The target is an IS110 family transposase from Flavobacteriaceae; the sequence shown may be one domain of it.

Target sequence: MNKDKEIYGIDISKSVFDVYSESAGHLQMANDQKGFKLLLKSLPERALVVMEATGYYHYRLAQYLYKKGVEVSVVNP

Starting binder, an 80-residue minibinder: DSEDEEEQFLFQALLLMKLASRLENAADEAERRRIRERLAKRLQRFEAAMSETEIEDPSISRSIRRMARRVRRFLRRQAQ

Predicted complex (target, then binder):
Amino acid sequence: MNKDKEIYGIDISKSVFDVYSESAGHLQMANDQKGFKLLLKSLPERALVVMEATGYYHYRLAQYLYKKGVEVSVVNP
Amino acid sequence: DSEDEEEQFLFQALLLMKLASRLENAADEAERRRIRERLAKRLQRFEAAMSETEIEDPSISRSIRRMARRVRRFLRRQAQ
Repeated sequence: MNKDKEIYGIDISKSVFDVYSESAGHLQMANDQKGFKLLLKSLPERALVVMEATGYYHYRLAQYLYKKGVEVSVVNP
Repeated sequence: DSEDEEEQFLFQALLLMKLASRLENAADEAERRRIRERLAKRLQRFEAAMSETEIEDPSISRSIRRMARRVRRFLRRQAQ
């Protein structure tokens, strides 16, 4: 049953990214294809992924999620 | 622009979730108190901003409000 979107906050570094969500708590994954697939697998059906636009470290993950149809908000502080 | 405001709320929600996670995982009592105080202050400002700002997307608005209520409940339990 679809419900309101769950916010998934992503804090991206060069080699890893940290995931913060209500349902999963805090997790850390590699900032590469292996980590992208793990994140996608962990997302609920209705997820809004939020990440900060800082440098270029977020680009590959954001592009991966966009291509998979995940709703992503890349924010500029 | 209303979308810029929405993005800022989402960024602040990310910061709240990070801080709540740090509080949940903190073992040192002094560190836990400092994090709790910072979380309480940020949450209060976030809640005030929500009351002053209209978020256009209803699904995002409900999710943000739910997140804020959950963080408030967590913070209340940590005080006991």

Every structure here is a computed model, and every effect on binding is an estimate drawn from such models; none of it has been tested at the bench.

Round one makes two changes to the starting design, M17Y in helix 1 and R62Q in helix 3. In the M17Y/R62Q variant, the predicted interaction with the target is weakened, so the starting design remains the working design. Before the changes, M17 packs against the target's Y20, while R62 packs on D4 and forms a salt bridge with it. Y17 keeps Y20 and adds S21, but Q62 keeps only the packing on D4. Glutamine has no charge to pair with an aspartate, which may account for part of the loss.

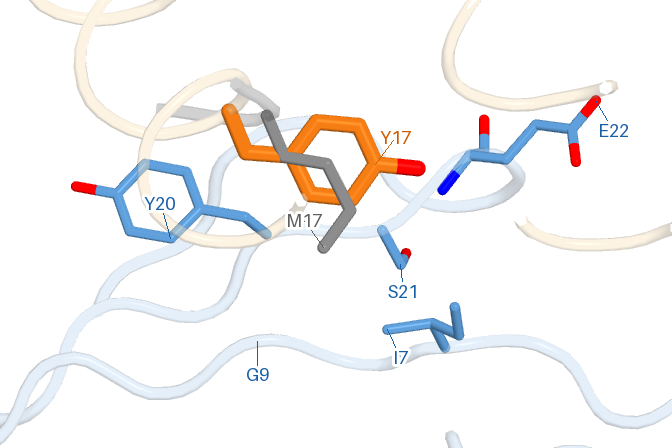
M17Y in close-up, old side chain gray and new one orange, with the target's I7, G9, Y20, S21 and E22 in blue. The close-ups each come from a single predicted structure, whose polar contacts are dashed; some don't hold up in repeat predictions, and the text doesn't count them.

The next round pairs K18S in helix 1 with R66I in helix 3. This binder is expected to be much looser than the working design, and the changes are dropped. In the working design, K18 packs on the target's D11 and Y20 and has a salt bridge with D11; R66 has salt bridges with D4 and E22. The variant's pose is too uncertain to read new contacts from. Still, both changes remove a positive charge that faces acidic residues, a likely reason for so large a drop.

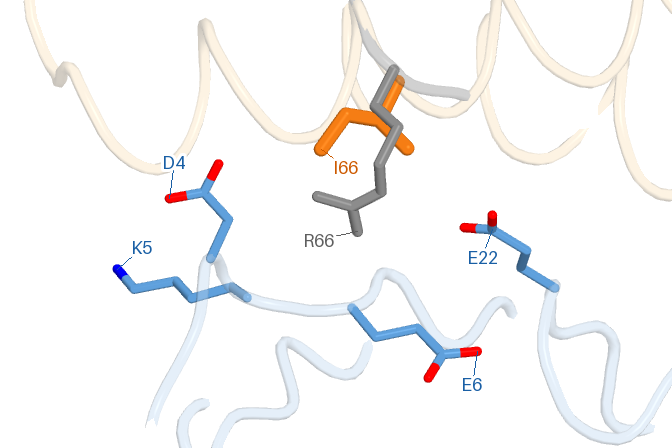
R66I in close-up, the variant laid onto the earlier design's pose, with the target's D4, K5, E6 and E22.

Now take E7R and M17R, both in helix 1. The computed outcome of this pair is a destabilized complex with the target, and the working design stands. The contacts say little about why: E7 packs on the target's V75 and so does R7; M17 packs on Y20 and so does R17. One plausible inference is that a charged arginine is a poorer neighbor than methionine for an aromatic ring, but the two changes can't be separated here.

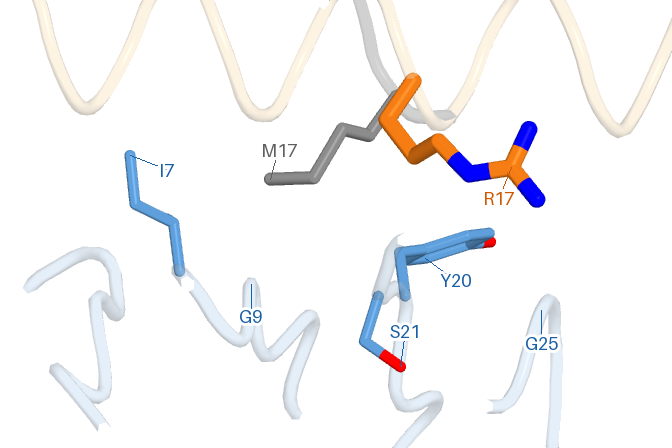
M17R in close-up, with the target's I7, G9, Y20, S21 and G25.

The fourth round stays in helix 1 with E7N and F11Y. The complex with the E7N/F11Y variant is predicted to bind more tightly than the working design, so both changes are carried forward. N7 still packs on the target's V75 and now hydrogen-bonds to the backbone of N76. Y11 keeps F11's packing on E52, V75 and P77 and adds N76. Some contacts disappear elsewhere, including the salt bridges from D57 to K5 and from R66 to D4. Adding polar groups beside a partly polar edge, while keeping the aromatic ring, probably helps, though the gain belongs to the pair.

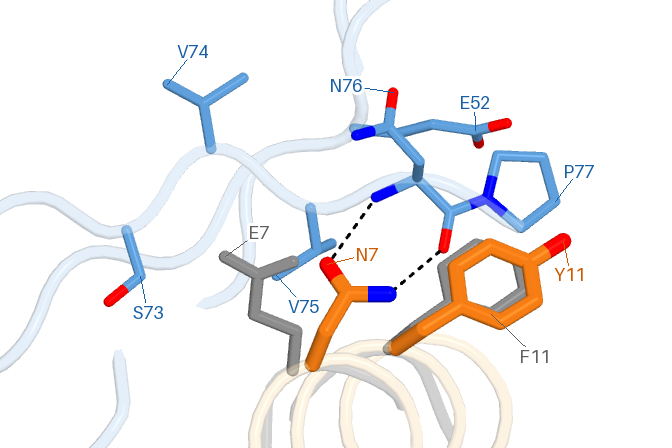
F11Y and E7N in close-up, with the target's E52, S73, V74, V75, N76 and P77.

On this new working design, try L14T in helix 1 with R66Y in helix 3. For this binder, the pair is predicted to hinder binding badly, and it is set aside. Both L14 and T14 pack on the target's G9, but threonine is smaller and less greasy. R66 holds a salt bridge with E22; Y66 only brushes M1 and E22. N7 also loses its hydrogen bond to the backbone of N76. The missing positive charge beside E22 is a reasonable suspect, with L14T possibly contributing.

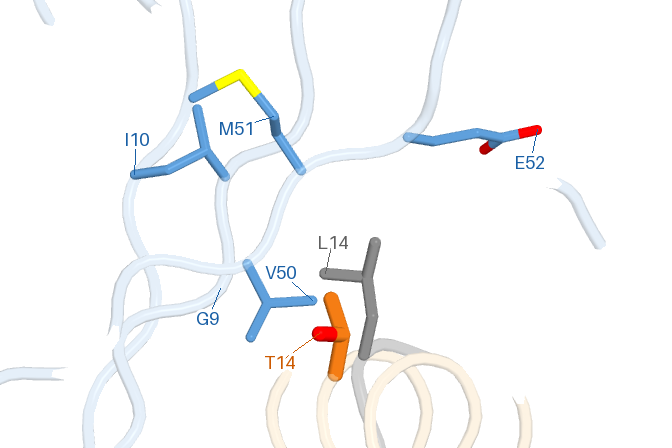
L14T in close-up, with the target's G9, I10, V50, M51 and E52.

Next come N7L and M17L, again in helix 1. In the N7L/M17L variant, the predicted interaction is preserved: about level with the working design, which is therefore kept. L7 still packs on the target's V75 but gives up the hydrogen bond to the backbone of N76. L17 makes the same contacts as M17, on I7, Y20 and S21. Leucine and methionine are both nonpolar and similar in size, so the match at 17 is unsurprising. At 7, extra greasy surface against V75 may offset the lost hydrogen bond.

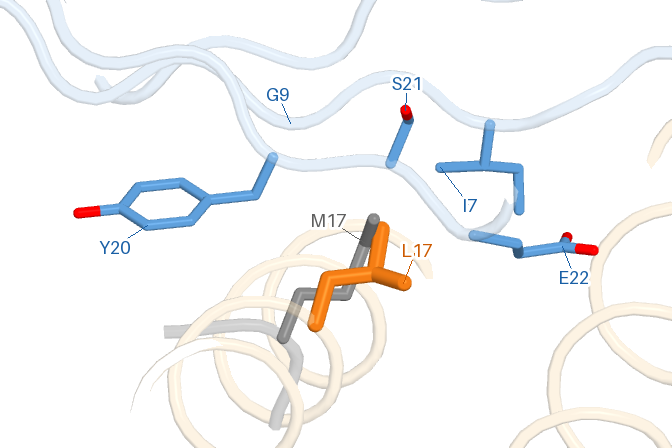
M17L in close-up, with the target's I7, G9, Y20, S21 and E22.

Consider M17Y once more, now joined by S63P in helix 3. The model expects a binder far looser than the working design, so neither change is kept. Y17 packs only on the target's S21, where M17 also reaches I7 and Y20. S63 hydrogen-bonds to the backbone of K5 and packs on I7; P63 packs on D4, K5 and I7 but has lost that hydrogen bond. Proline also fits poorly inside a helix, which may matter more than the added packing.

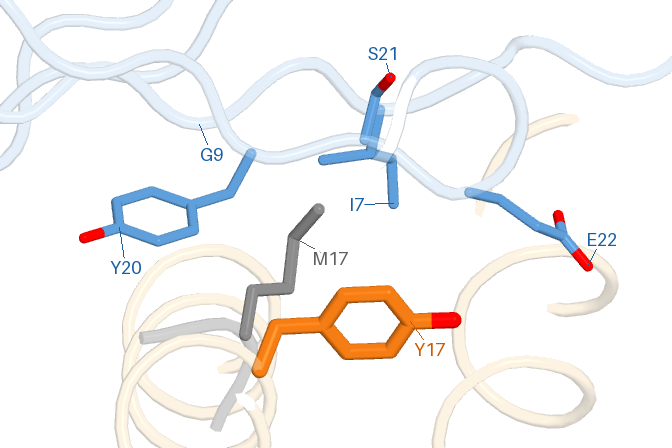
M17Y in close-up, with the target's I7, G9, Y20, S21 and E22.

L10A in helix 1 and R66E in helix 3 come next. The predicted outcome of this pair is a strongly destabilized complex, and the working design is unchanged. L10 packs on the target's V50 and V75; A10, much smaller, touches I7 and V50. At 66, a salt bridge with E22 gives way to a glutamate sitting near that same acidic residue. Like charges repel, so R66E probably costs something, and the trimmed side chain at 10 may add to it.

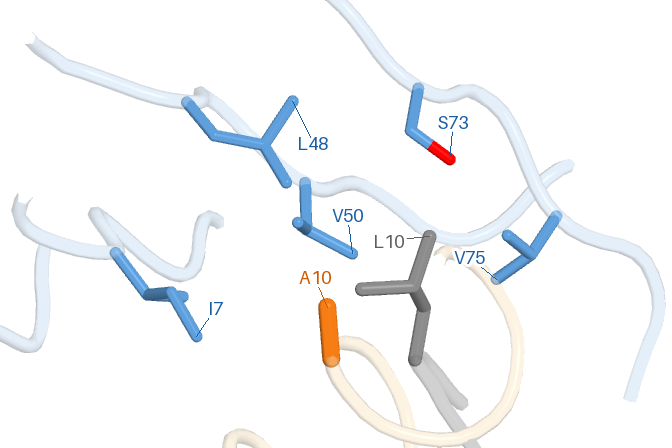
L10A in close-up, with the target's I7, L48, V50, S73 and V75.

The next pair is Y11E and N25H, both in helix 1. The complex with this variant is predicted to bind less tightly than the working design, and Y11 and N25 stay. Y11 packs on the target's E52, V75, N76 and P77; E11 keeps only V75 and P77. Residue 25 grazes H26 either way. A negatively charged side chain is likely a poor swap for an aromatic ring next to valine and proline, with an acidic E52 close by.

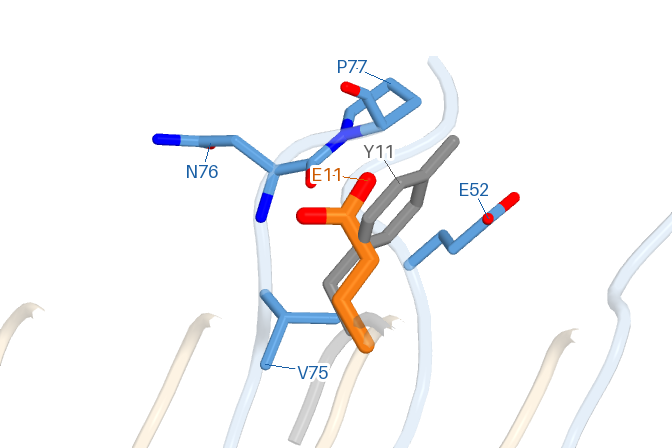
Y11E in close-up, with the target's E52, V75, N76 and P77.

Now M17F is tried together with R62Q. For this binder, the combination is predicted to hinder binding severely, and it goes no further. F17 packs on the target's Y20 and S21 but loses I7. Q62 again packs on D4 without R62's salt bridge, although R66 picks up a salt bridge with D4 in this model. The lost charge at 62 and the bulkier, stiffer ring at 17 are both candidates, and nothing here divides the blame.

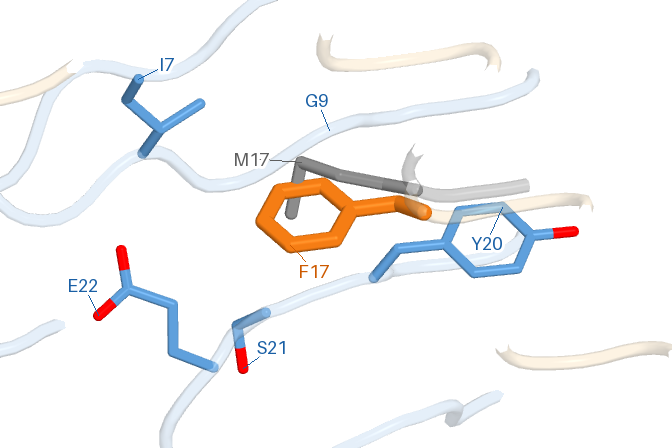
M17F in close-up, with the target's I7, G9, Y20, S21 and E22.

Two helix 3 changes follow, S63H and R70K. In the S63H/R70K variant, the predicted interaction is weakened, and the working design holds. K70 keeps what R70 has, packing on the target's E22 and a salt bridge with it. H63 packs on E6 and I7, and hydrogen-bonds to the backbone of I7 where S63 uses the backbone of K5. Histidine's larger ring may fit less easily in this spot, but the contacts alone don't settle it.

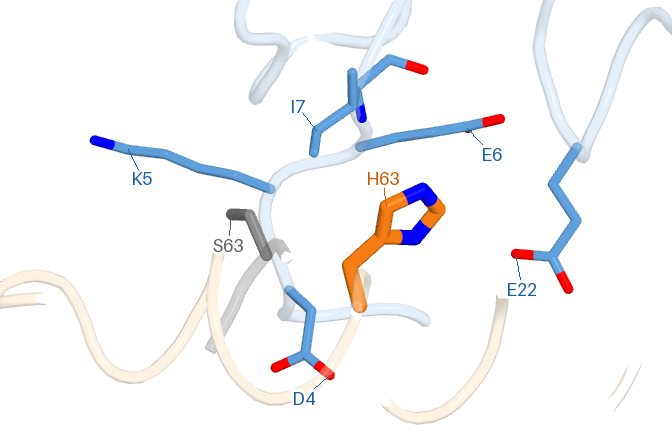
S63H in close-up, with the target's D4, K5, E6, I7 and E22.

Back in helix 1, the changes are Y11S and K18F. This binder is expected to be far looser than the working design, which is retained. Y11 covers the target's E52, V75, N76 and P77, and K18 packs on D11 and Y20 with a salt bridge to D11. The model can't place the variant reliably, so its contacts stay unknown. What chemistry offers is simple: serine is too small to replace the tyrosine ring, and phenylalanine can't pair with D11's charge.

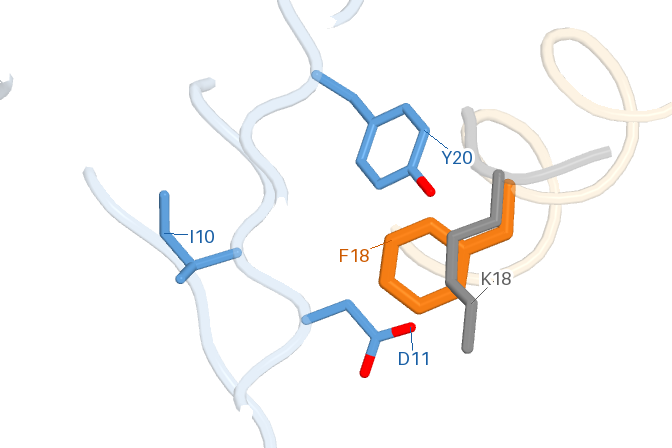
K18F in close-up, with the target's I10, D11 and Y20.

N7W in helix 1 and S63Y in helix 3 put large aromatic side chains at two contact positions. The computed outcome is a heavily destabilized complex, and both are discarded. N7 packs on the target's V75 and hydrogen-bonds to the backbone of N76; S63 packs on I7 and hydrogen-bonds to the backbone of K5. Once more no dependable pose emerges. Crowding is a sensible guess, since both replacements are far bigger than the originals.

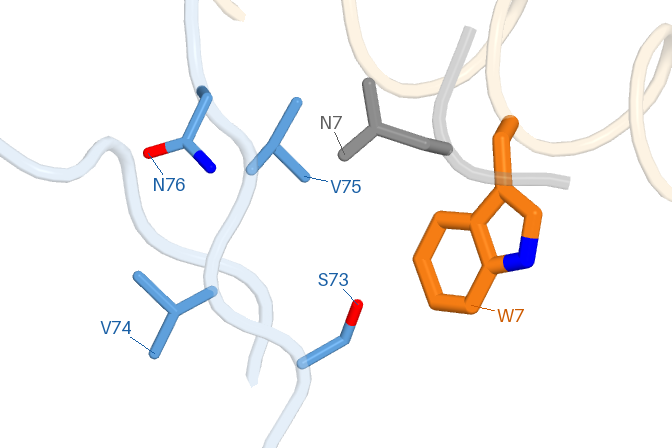
N7W in close-up, with the target's S73, V74, V75 and N76.

Next, L15Q in helix 1 goes with S63T in helix 3. The complex with this variant is predicted to bind more tightly than the working design, so it becomes the new one. L15 has no steady contact with the target, and Q15 does little more than graze E52. T63 retains S63's hydrogen bond to the backbone of K5 and its packing on I7, and also packs on K5. Threonine's extra methyl group may supply that contact, but the pair shares the credit.

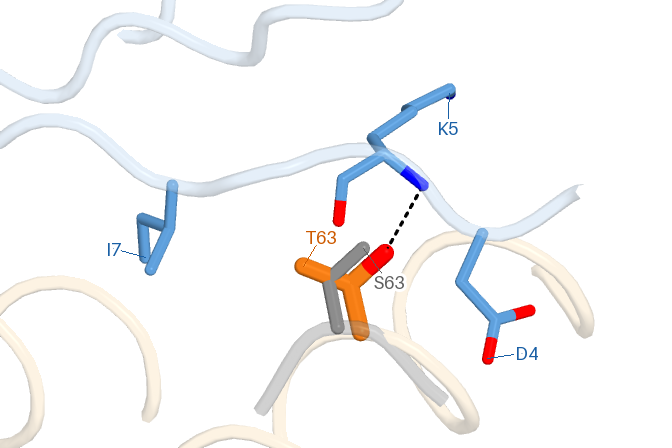
S63T in close-up, with the target's D4, K5 and I7.

With T63 and Q15 in place, N7M and K18I are tried in helix 1. For this binder, the pair is predicted to hinder binding greatly, and it is rejected. The whole pose shifts. M7 packs on the target's S73, no longer on V75, and loses the hydrogen bond to N76's backbone. I18 packs on D18, Y20 and H26, but K18's salt bridge with D11 is gone. An uncharged side chain can't replace that pairing, probably a substantial part of the cost.

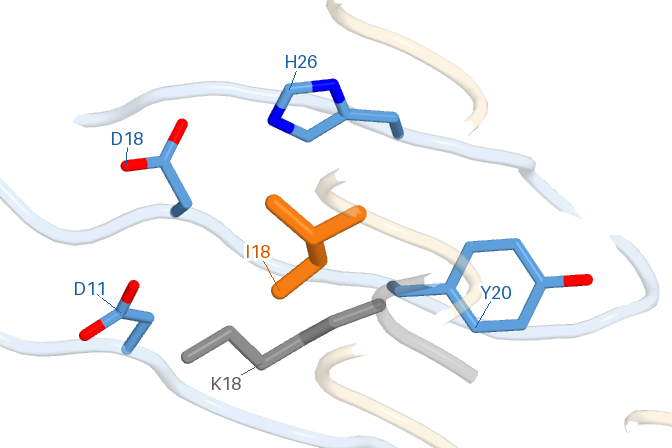
K18I in close-up, with the target's D11, D18, Y20 and H26.

A20E in helix 1 and M67R in helix 3 come next. In the A20E/M67R variant, the predicted interaction is preserved, roughly equal to the working design, which stays as it is. A20 only grazes the target's A24, and E20 touches nothing steadily. M67 packs on I7 and E22, whereas R67 just skims E22. K18 gains a salt bridge with E52 in this model. Arginine's positive charge near E22 may make up for some of the lost nonpolar packing.

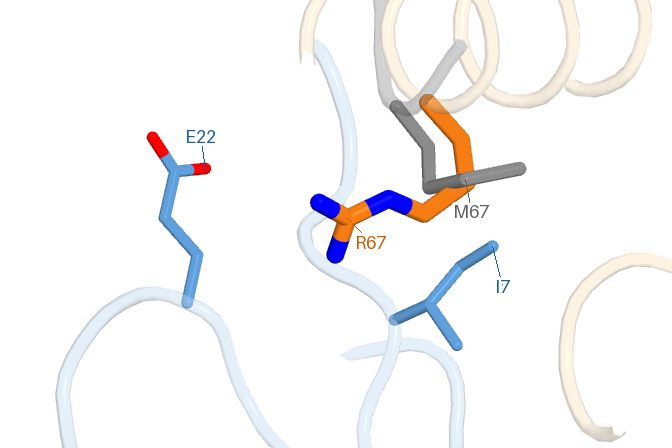
M67R in close-up, with the target's I7 and E22.

Now S59G and R66Y, both in helix 3. The model expects a much looser binder than the working design, and the changes are dropped. S59 hydrogen-bonds to the target's K5; G59, having no side chain to do so, makes no steady contact. R66's salt bridge with E22 becomes a glancing touch from Y66. Each change removes a polar or charged interaction, and either loss could plausibly contribute.

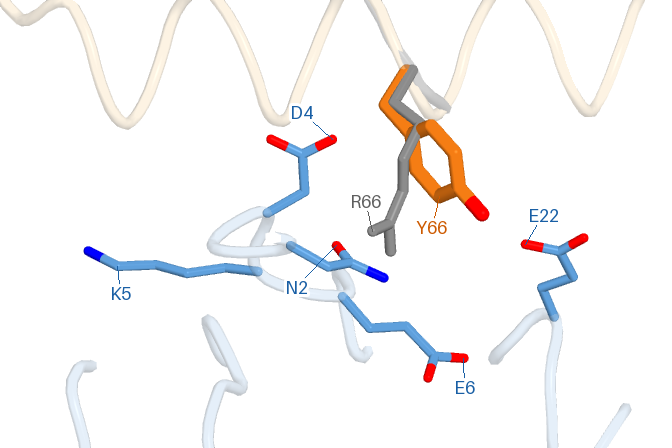
R66Y in close-up, with the target's N2, D4, K5, E6 and E22.

The same helix then takes R62V and R66N. The predicted outcome is a destabilized complex, so both arginines remain. R62 packs on the target's D4 and forms a salt bridge with it; V62 has no steady contact. N66 gains a hydrogen bond to D4 but gives up R66's salt bridge with E22. Removing two positive charges from an acidic patch likely costs more than one new hydrogen bond returns.

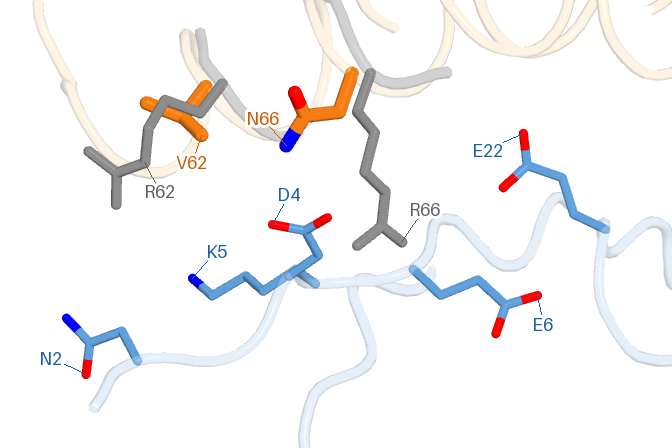
R66N and R62V in close-up, with the target's N2, D4, K5, E6 and E22.

L14I in helix 1 is paired with F74L in helix 3. The complex with this variant is predicted to bind far less tightly than the working design, and it is not adopted. L14 packs on the target's G9, while I14 packs on V50 and M51 instead. F74 packs on A24, and L74 finds nothing steady. Several contacts appear elsewhere, including a salt bridge from D57 to K5, yet they don't rescue the prediction. Isoleucine's different branching may disturb the fit at 14.

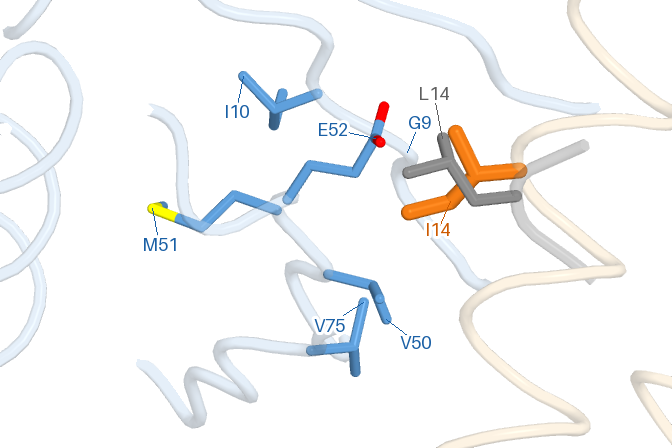
L14I in close-up, with the target's G9, I10, V50, M51, E52 and V75.

The best design overall is therefore the one carrying E7N, F11Y, L15Q and S63T, predicted to bind much more tightly than the starting design: DSEDEENQFLYQALQLMKLASRLENAADEAERRRIRERLAKRLQRFEAAMSETEIEDPSISRTIRRMARRVRRFLRRQAQ

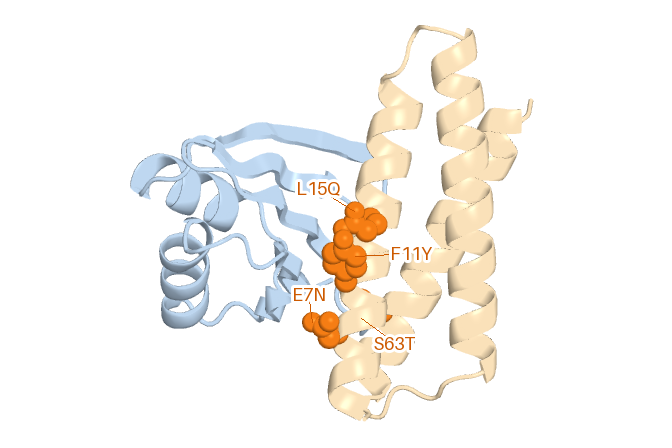
The whole final complex, target pale blue and binder pale orange, with the side chains that differ from the start as orange spheres.

What does this target want from a binder? The predictions favor two helices with different jobs. Helix 1 supplies mostly nonpolar contact. Position 11 favors an aromatic ring, with tyrosine in the best design; glutamate and serine both appear in losing pairs. Leucine is the safe choice at 10 and 14, and at 17 a flexible nonpolar side chain, methionine or leucine, looks better than tyrosine, phenylalanine or arginine. Position 7 accepts asparagine or leucine, so its hydrogen bond seems useful but not essential. K18 is the charged exception, facing D11: serine, phenylalanine and isoleucine there all accompany large predicted losses.

Helix 3 supplies positive charge to the target's acidic D4 and E22. Keep arginine at 62 and 66, where every replacement tried sits in a losing pair. At 63, choose a small side chain that can hydrogen-bond to K5's backbone, threonine or serine, and avoid proline and bulky rings. Position 67 looks more tolerant.

Avoid placing negative charge near E22 or E52, and avoid trading a salt bridge for a greasy side chain. Hold all this with some doubt: every round changes two residues at once, so these lessons rest on patterns across pairs, not on any change tested alone.